The starting design was a nanobody set against a uracil-DNA glycosylase-like domain-containing protein from Pseudomonadota, with its CDR2 loop lying across a partly hydrophobic surface and CDR1 and CDR3 touching nearby. All structures and outcomes described here were computed, and none was tested by experiment. Residues are numbered sequentially along each chain, not by an antibody scheme.

Target sequence: MVHIYSFNPVSNADARILILGSMPGKKSLEQNQYYAHPSNVFWKLMGELINAHPHLPYAQRLEILKTSGIALWDVLAACERGESSLDSNIKEEAANNFAEFFAQHPHITQVFFNGSKAEQCFKKFVVDKQTLPSLELHRLPSTSPAHAGMRYADKLKAWRAALIP

Starting nanobody: DVQLVESGGGVVQPGGSLRLSCVASGYTGRFFLMGWYRQAPGKEREKVAHITILGLAKYADSAKGRFTISRDESKNTVYLQMNSLRPEDTAAYYCRADIVANSDAYWGQGTLVTVSS

This is the structural model for those sequences.
């Protein structure tokens, strides 16, 4: 039985948009960094869109995100990874406290889901379960290597259209 | 070589308006940050406004409500629309552009704004 926990948000109070994944992947948990898998194109996209190039130190890439007006987080705070058979999982998934988060980030008006899982989790566990401000919700093509059917150029086009005003 | 060229300065009466422009050349990518600073005689250079690559604008308290920063990515240009000008706004105005935050900053030569009756 393995309990996994998502990272703290990357943000400052001036953030205008929030990018959400569902939960950190295995490589990200191992390295304690958002989107650490070498085949995840998130940082390649951020390099092209906001100059947070993958070759920069991780801490600098996070500062570029925050200064640009982007907050970064995941929908799920914790989940139980039941690799062995268990007849009961009391809580398999628990969402982060978004009501509190948006109260601390009053300028966020747009949320972009990195893939459909993040959107599904947010709708299931957060919408109508927490008191939220007025938000525009948008799904973007996943940066995960599991979403390899869409060409990188098409992912870039979608992410650029969403993030660049 | 990256070059920033400001224009639009001049002499204007109190309450008047001016629009500053700064055109960047010598770089084919997008600047992470573009902004305006000013320096009055005998004072330190101070930030007036900046705008990020994603369009997030921030203003000094002295500029809020009177000045608007914007950028046109197709022309590599940043603008400062200055309304309700006061004698205290008299300064040399300098354009700044950063390719990466706090790492690859470039400055223009400045354009003079004089607000006098």

In CDR2, the binder's I53 and L54 met the target's I50, while T52 hydrogen-bonded to the backbone of target S68. F32 in CDR1 rested on a target helix, and the binder's R30 and I99 formed backbone hydrogen bonds with target N51. Every replacement was made in the nanobody and judged against the parent sequence, meaning the best design up to that point.

The first design carried L54->I/L56->I in CDR2, where L54 had packed against target I50, S68, I70 and L163, and L56 against target R16. The modelled interaction got weaker, and no reliable pose emerged. Isoleucine is as hydrophobic as leucine but branches nearer the backbone, so shape may have mattered at either site.

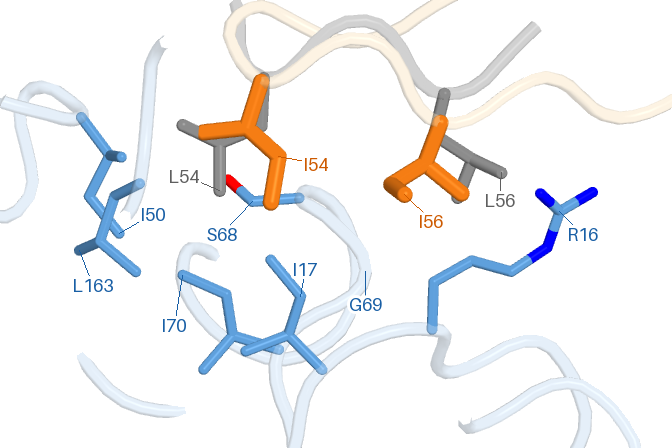
L54->I/L56->I is shown near target R16, I50, S68, I70 and L163, with old side chains gray, new ones orange and target residues blue. Here and below, any dashes link polar atoms that lie close in one sampled model; a bond that most other predictions lack is treated as absent in the text.

F32->L/L56->D altered the ring lying on target I64, T67 and S68, along with the leucine beside target R16. This design came out behind in the prediction and could not be placed with confidence. Aspartate might have paired with the arginine, but any such benefit evidently did not offset the changes in packing.

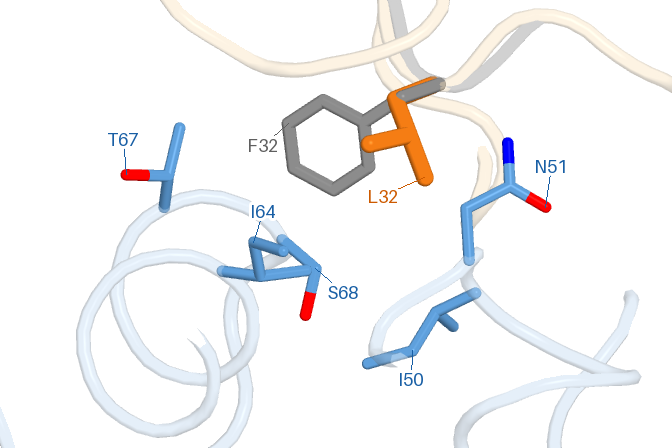
F32->L is shown near target I64, T67 and S68, with the variant laid onto the parent's pose.

In L56->I/I99->V, the leucine against target R16 changed together with a CDR3 residue whose backbone bonded to target N51. The pair underperformed in silico, leaving the binding mode uncertain. Valine retains the same backbone groups, so the earlier contacts offered no clear explanation.

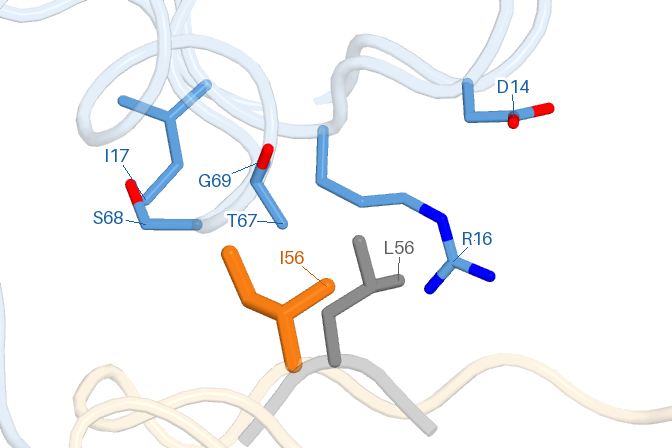
L56->I is shown near target R16, I17 and G69.

F32->Y/L56->I added a hydroxyl to the ring on target I64, T67 and S68 and again changed the neighbour of target R16. The combination was predicted to be harmful and gave no dependable pose. Every design containing L56->I had fallen behind, which cast suspicion on it, although it was never made alone.

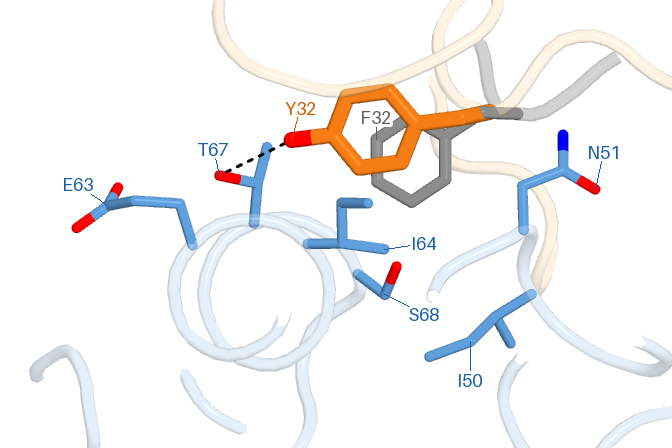
F32->Y is shown near target I64, T67 and S68.

F32->L/L54->Y shrank the side chain on target I64, T67 and S68 while enlarging the one among target I50, S68, I70 and L163. The prediction put it behind the parent sequence, with no settled placement. Tyrosine may have crowded the hydrophobic patch, or leucine may have fitted the helix poorly.

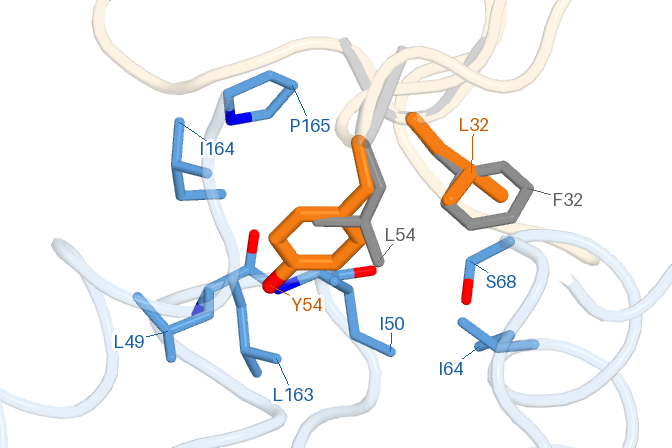
F32->L/L54->Y is shown near target I50, I64, S68 and L163, with the variant laid onto the parent's pose.

G55->R/K58->Y changed a CDR2 glycine that only grazed target R16 and a lysine that formed a salt bridge with target D14. The modelled interaction became far stronger, and this design became the parent sequence. R55 packed on target I164, while Y58 lay against target D14 and R16 and hydrogen-bonded to the D14 backbone. Elsewhere, the binder's L54 reached target I164, its L56 reached target G69, and the backbone of its A57 bonded to target R16. The whole loop appeared better seated, though this comparison could not divide the credit between the replacements.

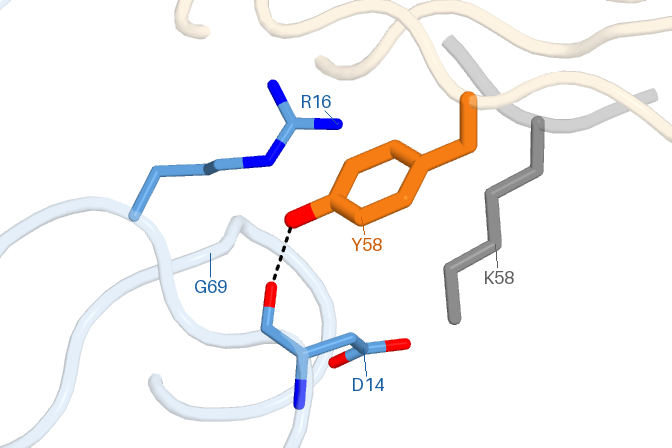
K58->Y is shown near target D14, R16 and G69.

T52->S/L56->K came next, at a threonine that packed on and bonded to target S68 and a leucine touching target R16 and G69. It underperformed by a wide margin in silico and had no trustworthy pose. Serine keeps the hydroxyl but lacks the methyl group, and lysine brings a positive charge near an arginine; either could have been costly.

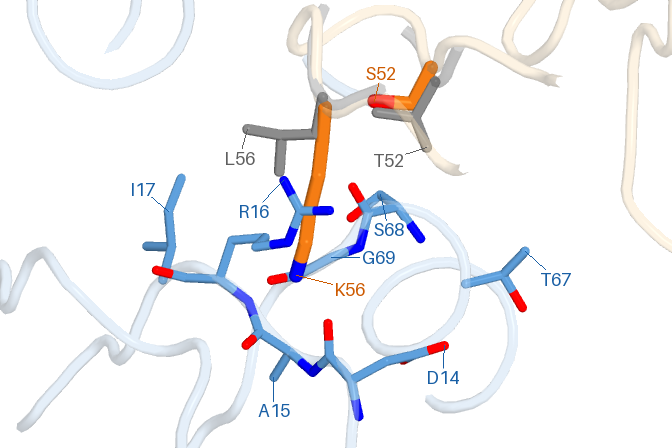
T52->S/L56->K is shown near target R16, S68 and G69, with the variant laid onto the parent's pose.

Y58->W exchanged the tyrosine on target D14 and R16 for a larger aromatic residue. This was predicted to be very harmful, and the complex was no longer confidently modelled. A ring alone was apparently insufficient, since tryptophan differs in shape and lacks the hydroxyl that could reach the D14 backbone.

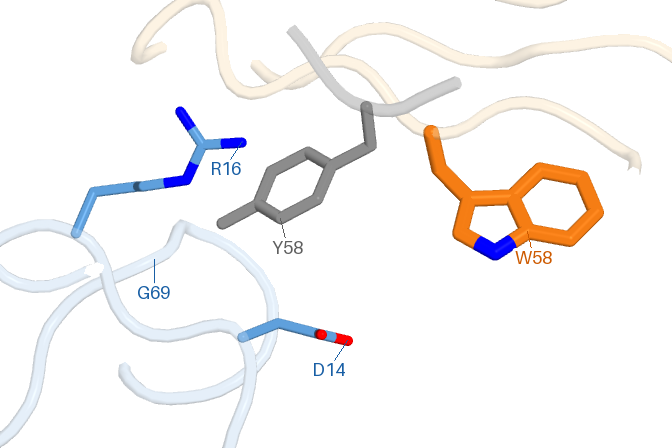
Y58->W is shown near target D14, R16 and G69.

R30->Y/T52->D replaced two residues that hydrogen-bonded to the target backbone, R30 at L49 and T52 at S68. The design came out far behind in the prediction, without a credible pose. Aspartate normally cannot donate a hydrogen bond as threonine does, although the loss of the arginine might equally have been responsible.

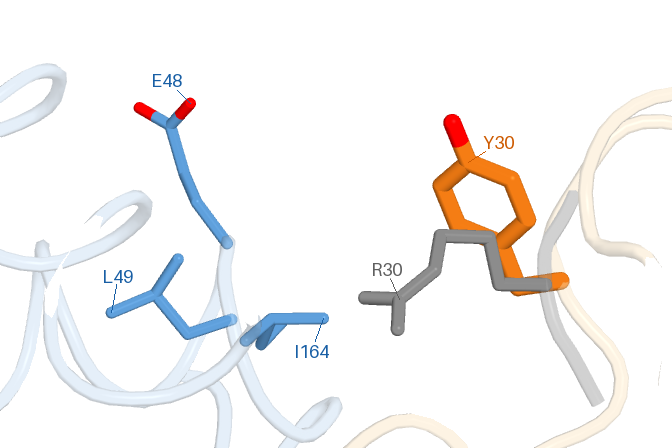
R30->Y is shown near target E48, L49 and I164, with the variant laid onto the parent's pose.

F32->H put a smaller, polar ring in place of the one packed on target I64, T67 and S68. It outperformed the parent sequence in silico and was carried forward. H32 still packed on target I64 and S68, and now hydrogen-bonded to T67 and the backbones of I50 and I64. In CDR3, V100 and A101 gained contact with target I64 and T67, respectively. The site seemed to suit a flat side chain that could also satisfy nearby polar groups.

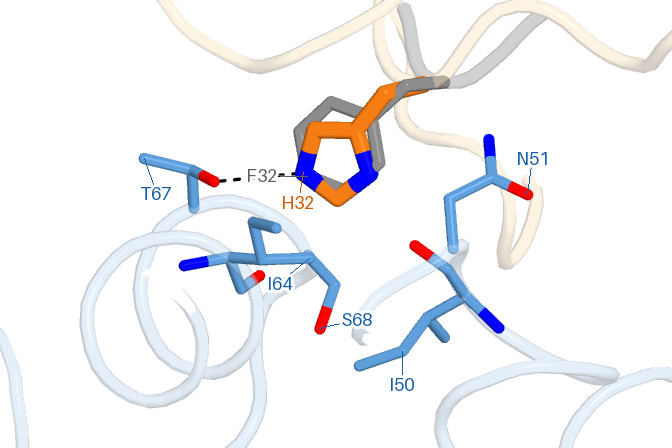
F32->H is shown near target I50, I64, T67 and S68.

L56->Q gave an amide to a binder position that by then touched target R16, I17 and G69. The modelled interaction weakened. Glutamine kept only the contact with R16, suggesting that leucine's branched, nonpolar tip filled this site better.

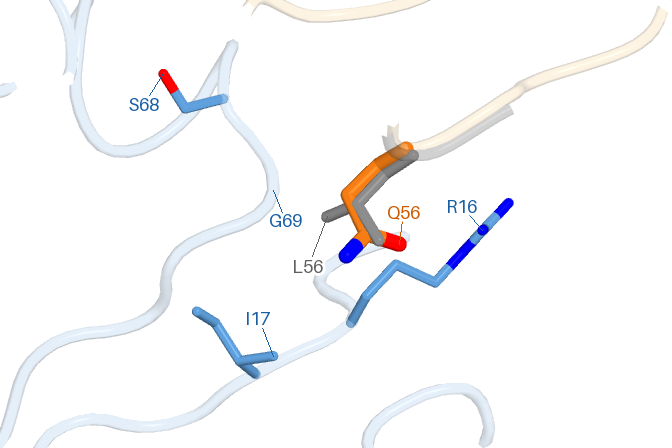
L56->Q is shown near target R16, I17 and G69.

I53->H altered the CDR2 residue resting on target I50. The prediction placed this design far behind and offered no reliable arrangement of the two proteins. A polar ring was probably a poor substitute in a contact between aliphatic side chains.

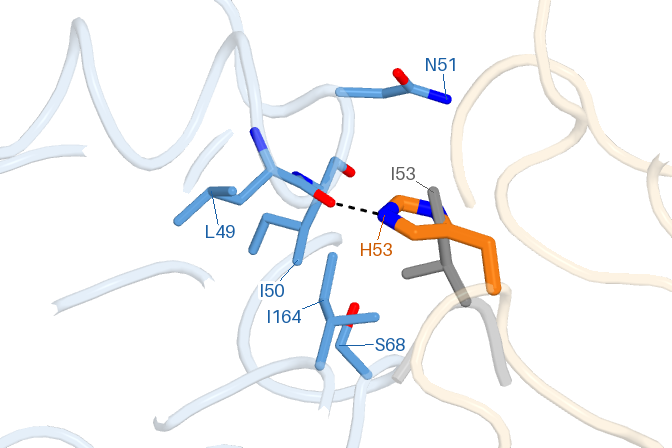
I53->H is shown near target L49, I50 and N51.

Y58->K restored the original lysine where tyrosine lay on target D14 and R16 and bonded to the D14 backbone. The modelled interaction got much weaker. The salt bridge with D14 returned, but the backbone bond and R16 packing disappeared, as did the bonds from binder H32 to target I50 and T67. This reversal isolated the value of Y58, which apparently steadied the interface beyond its own site.

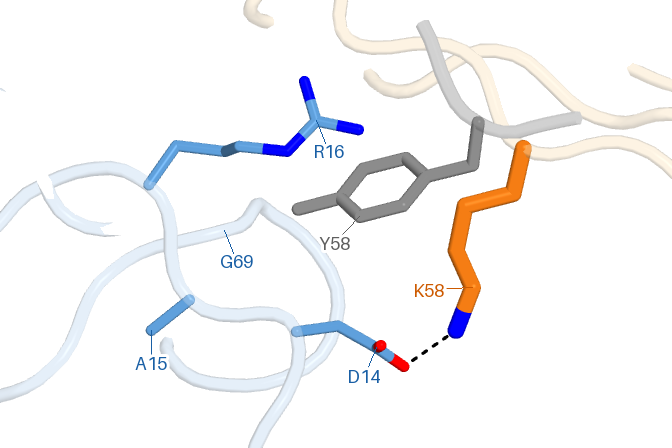
Y58->K is shown near target D14, R16 and G69.

H32->A/Y58->I removed both the ring bonded to target I50, I64 and T67 and the ring on target D14 and R16. The design underperformed badly in silico, and its pose was unresolved. Neither new side chain can form hydrogen bonds, a plausible cause, though their separate costs remained unknown.

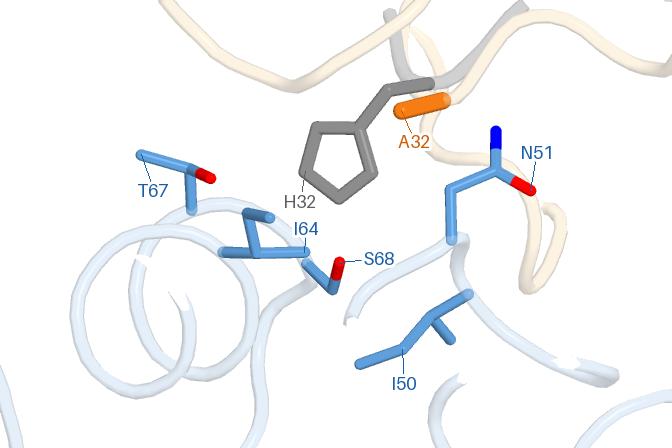
H32->A is shown near target I50, I64, T67 and S68.

A101->P/S103->Y changed CDR3, where alanine touched target T67 and serine had no lasting target contact. The pair was predicted to be helpful, and the design became the parent sequence. P101 packed on the target's L56, while Y103 packed on target T67 and hydrogen-bonded to it and to the E63 backbone. Binder H32 lost its bond to target I50. Wider coverage of the target, perhaps with a loop stiffened by proline, could explain the gain, but neither replacement was made alone.

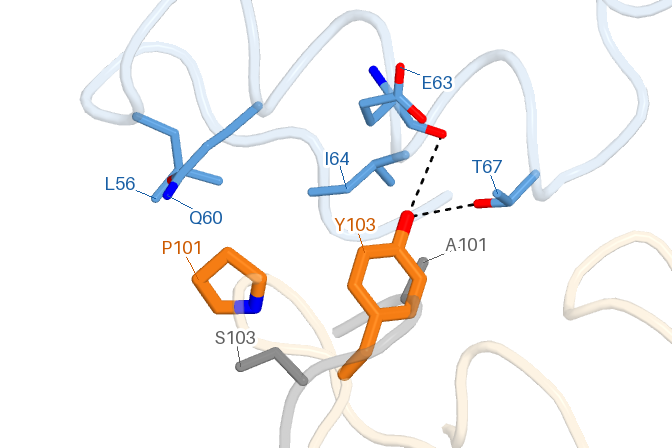
A101->P/S103->Y is shown near target L56, E63, I64 and T67.

Y103->M substituted a flexible, nonpolar side chain for the tyrosine bonded to target E63 and T67. It was predicted to be essentially harmless but no improvement, so tyrosine stayed. M103 packed on target E63, I64 and T67, and binder H32 added packing on T67, while binder R55 lost a bond to the backbone of target P165. Packing thus seemed able to stand in for the tyrosine's hydrogen bonds.

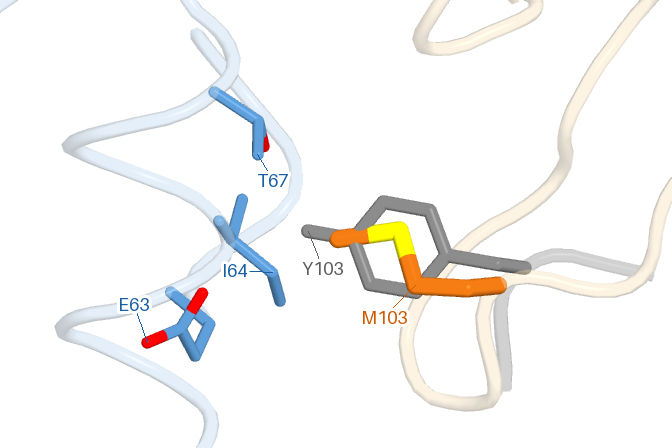
Y103->M is shown near target E63, I64 and T67.

The best design overall carried F32->H/G55->R/K58->Y/A101->P/S103->Y. It came out far ahead of the starting nanobody in the prediction, with a confidently modelled interface.

Final nanobody: DVQLVESGGGVVQPGGSLRLSCVASGYTGRFHLMGWYRQAPGKEREKVAHITILRLAYYADSAKGRFTISRDESKNTVYLQMNSLRPEDTAAYYCRADIVPNYDAYWGQGTLVTVSS

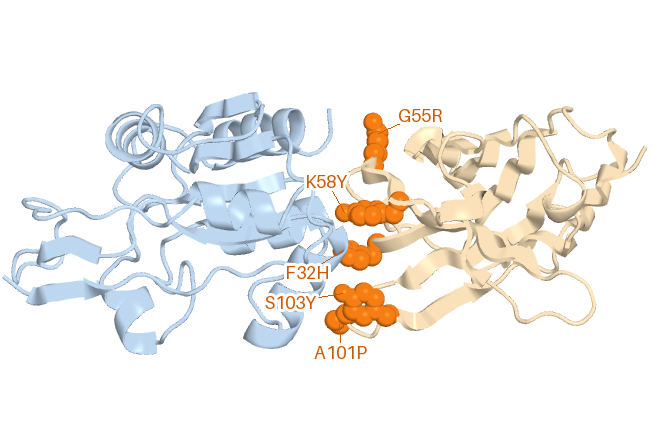
The whole final complex is shown with the target pale blue, the binder pale orange and the side chains that differ from the start as orange spheres.

Taken together, the predictions favored an aliphatic CDR2 core flanked by rings that both pack and hydrogen-bond. In the binder, I53 and L54 covered the hydrophobic patch around target I50, L56 fitted against target R16, I17 and G69, and R30, T52 and R55 bonded to the target backbone. Position 58 was best served by tyrosine on target D14 and R16, and position 32 by histidine beside target I64 and T67. With P101 in place, either tyrosine or methionine suited position 103 against the same helix. The predictions argued against lysine or tryptophan at 58, even though lysine offered a salt bridge, and against histidine at 53 or glutamine at 56. Other changes at 30, 52, 54, 56 and 99 fell behind only in combination, so they warrant caution without being individually ruled out.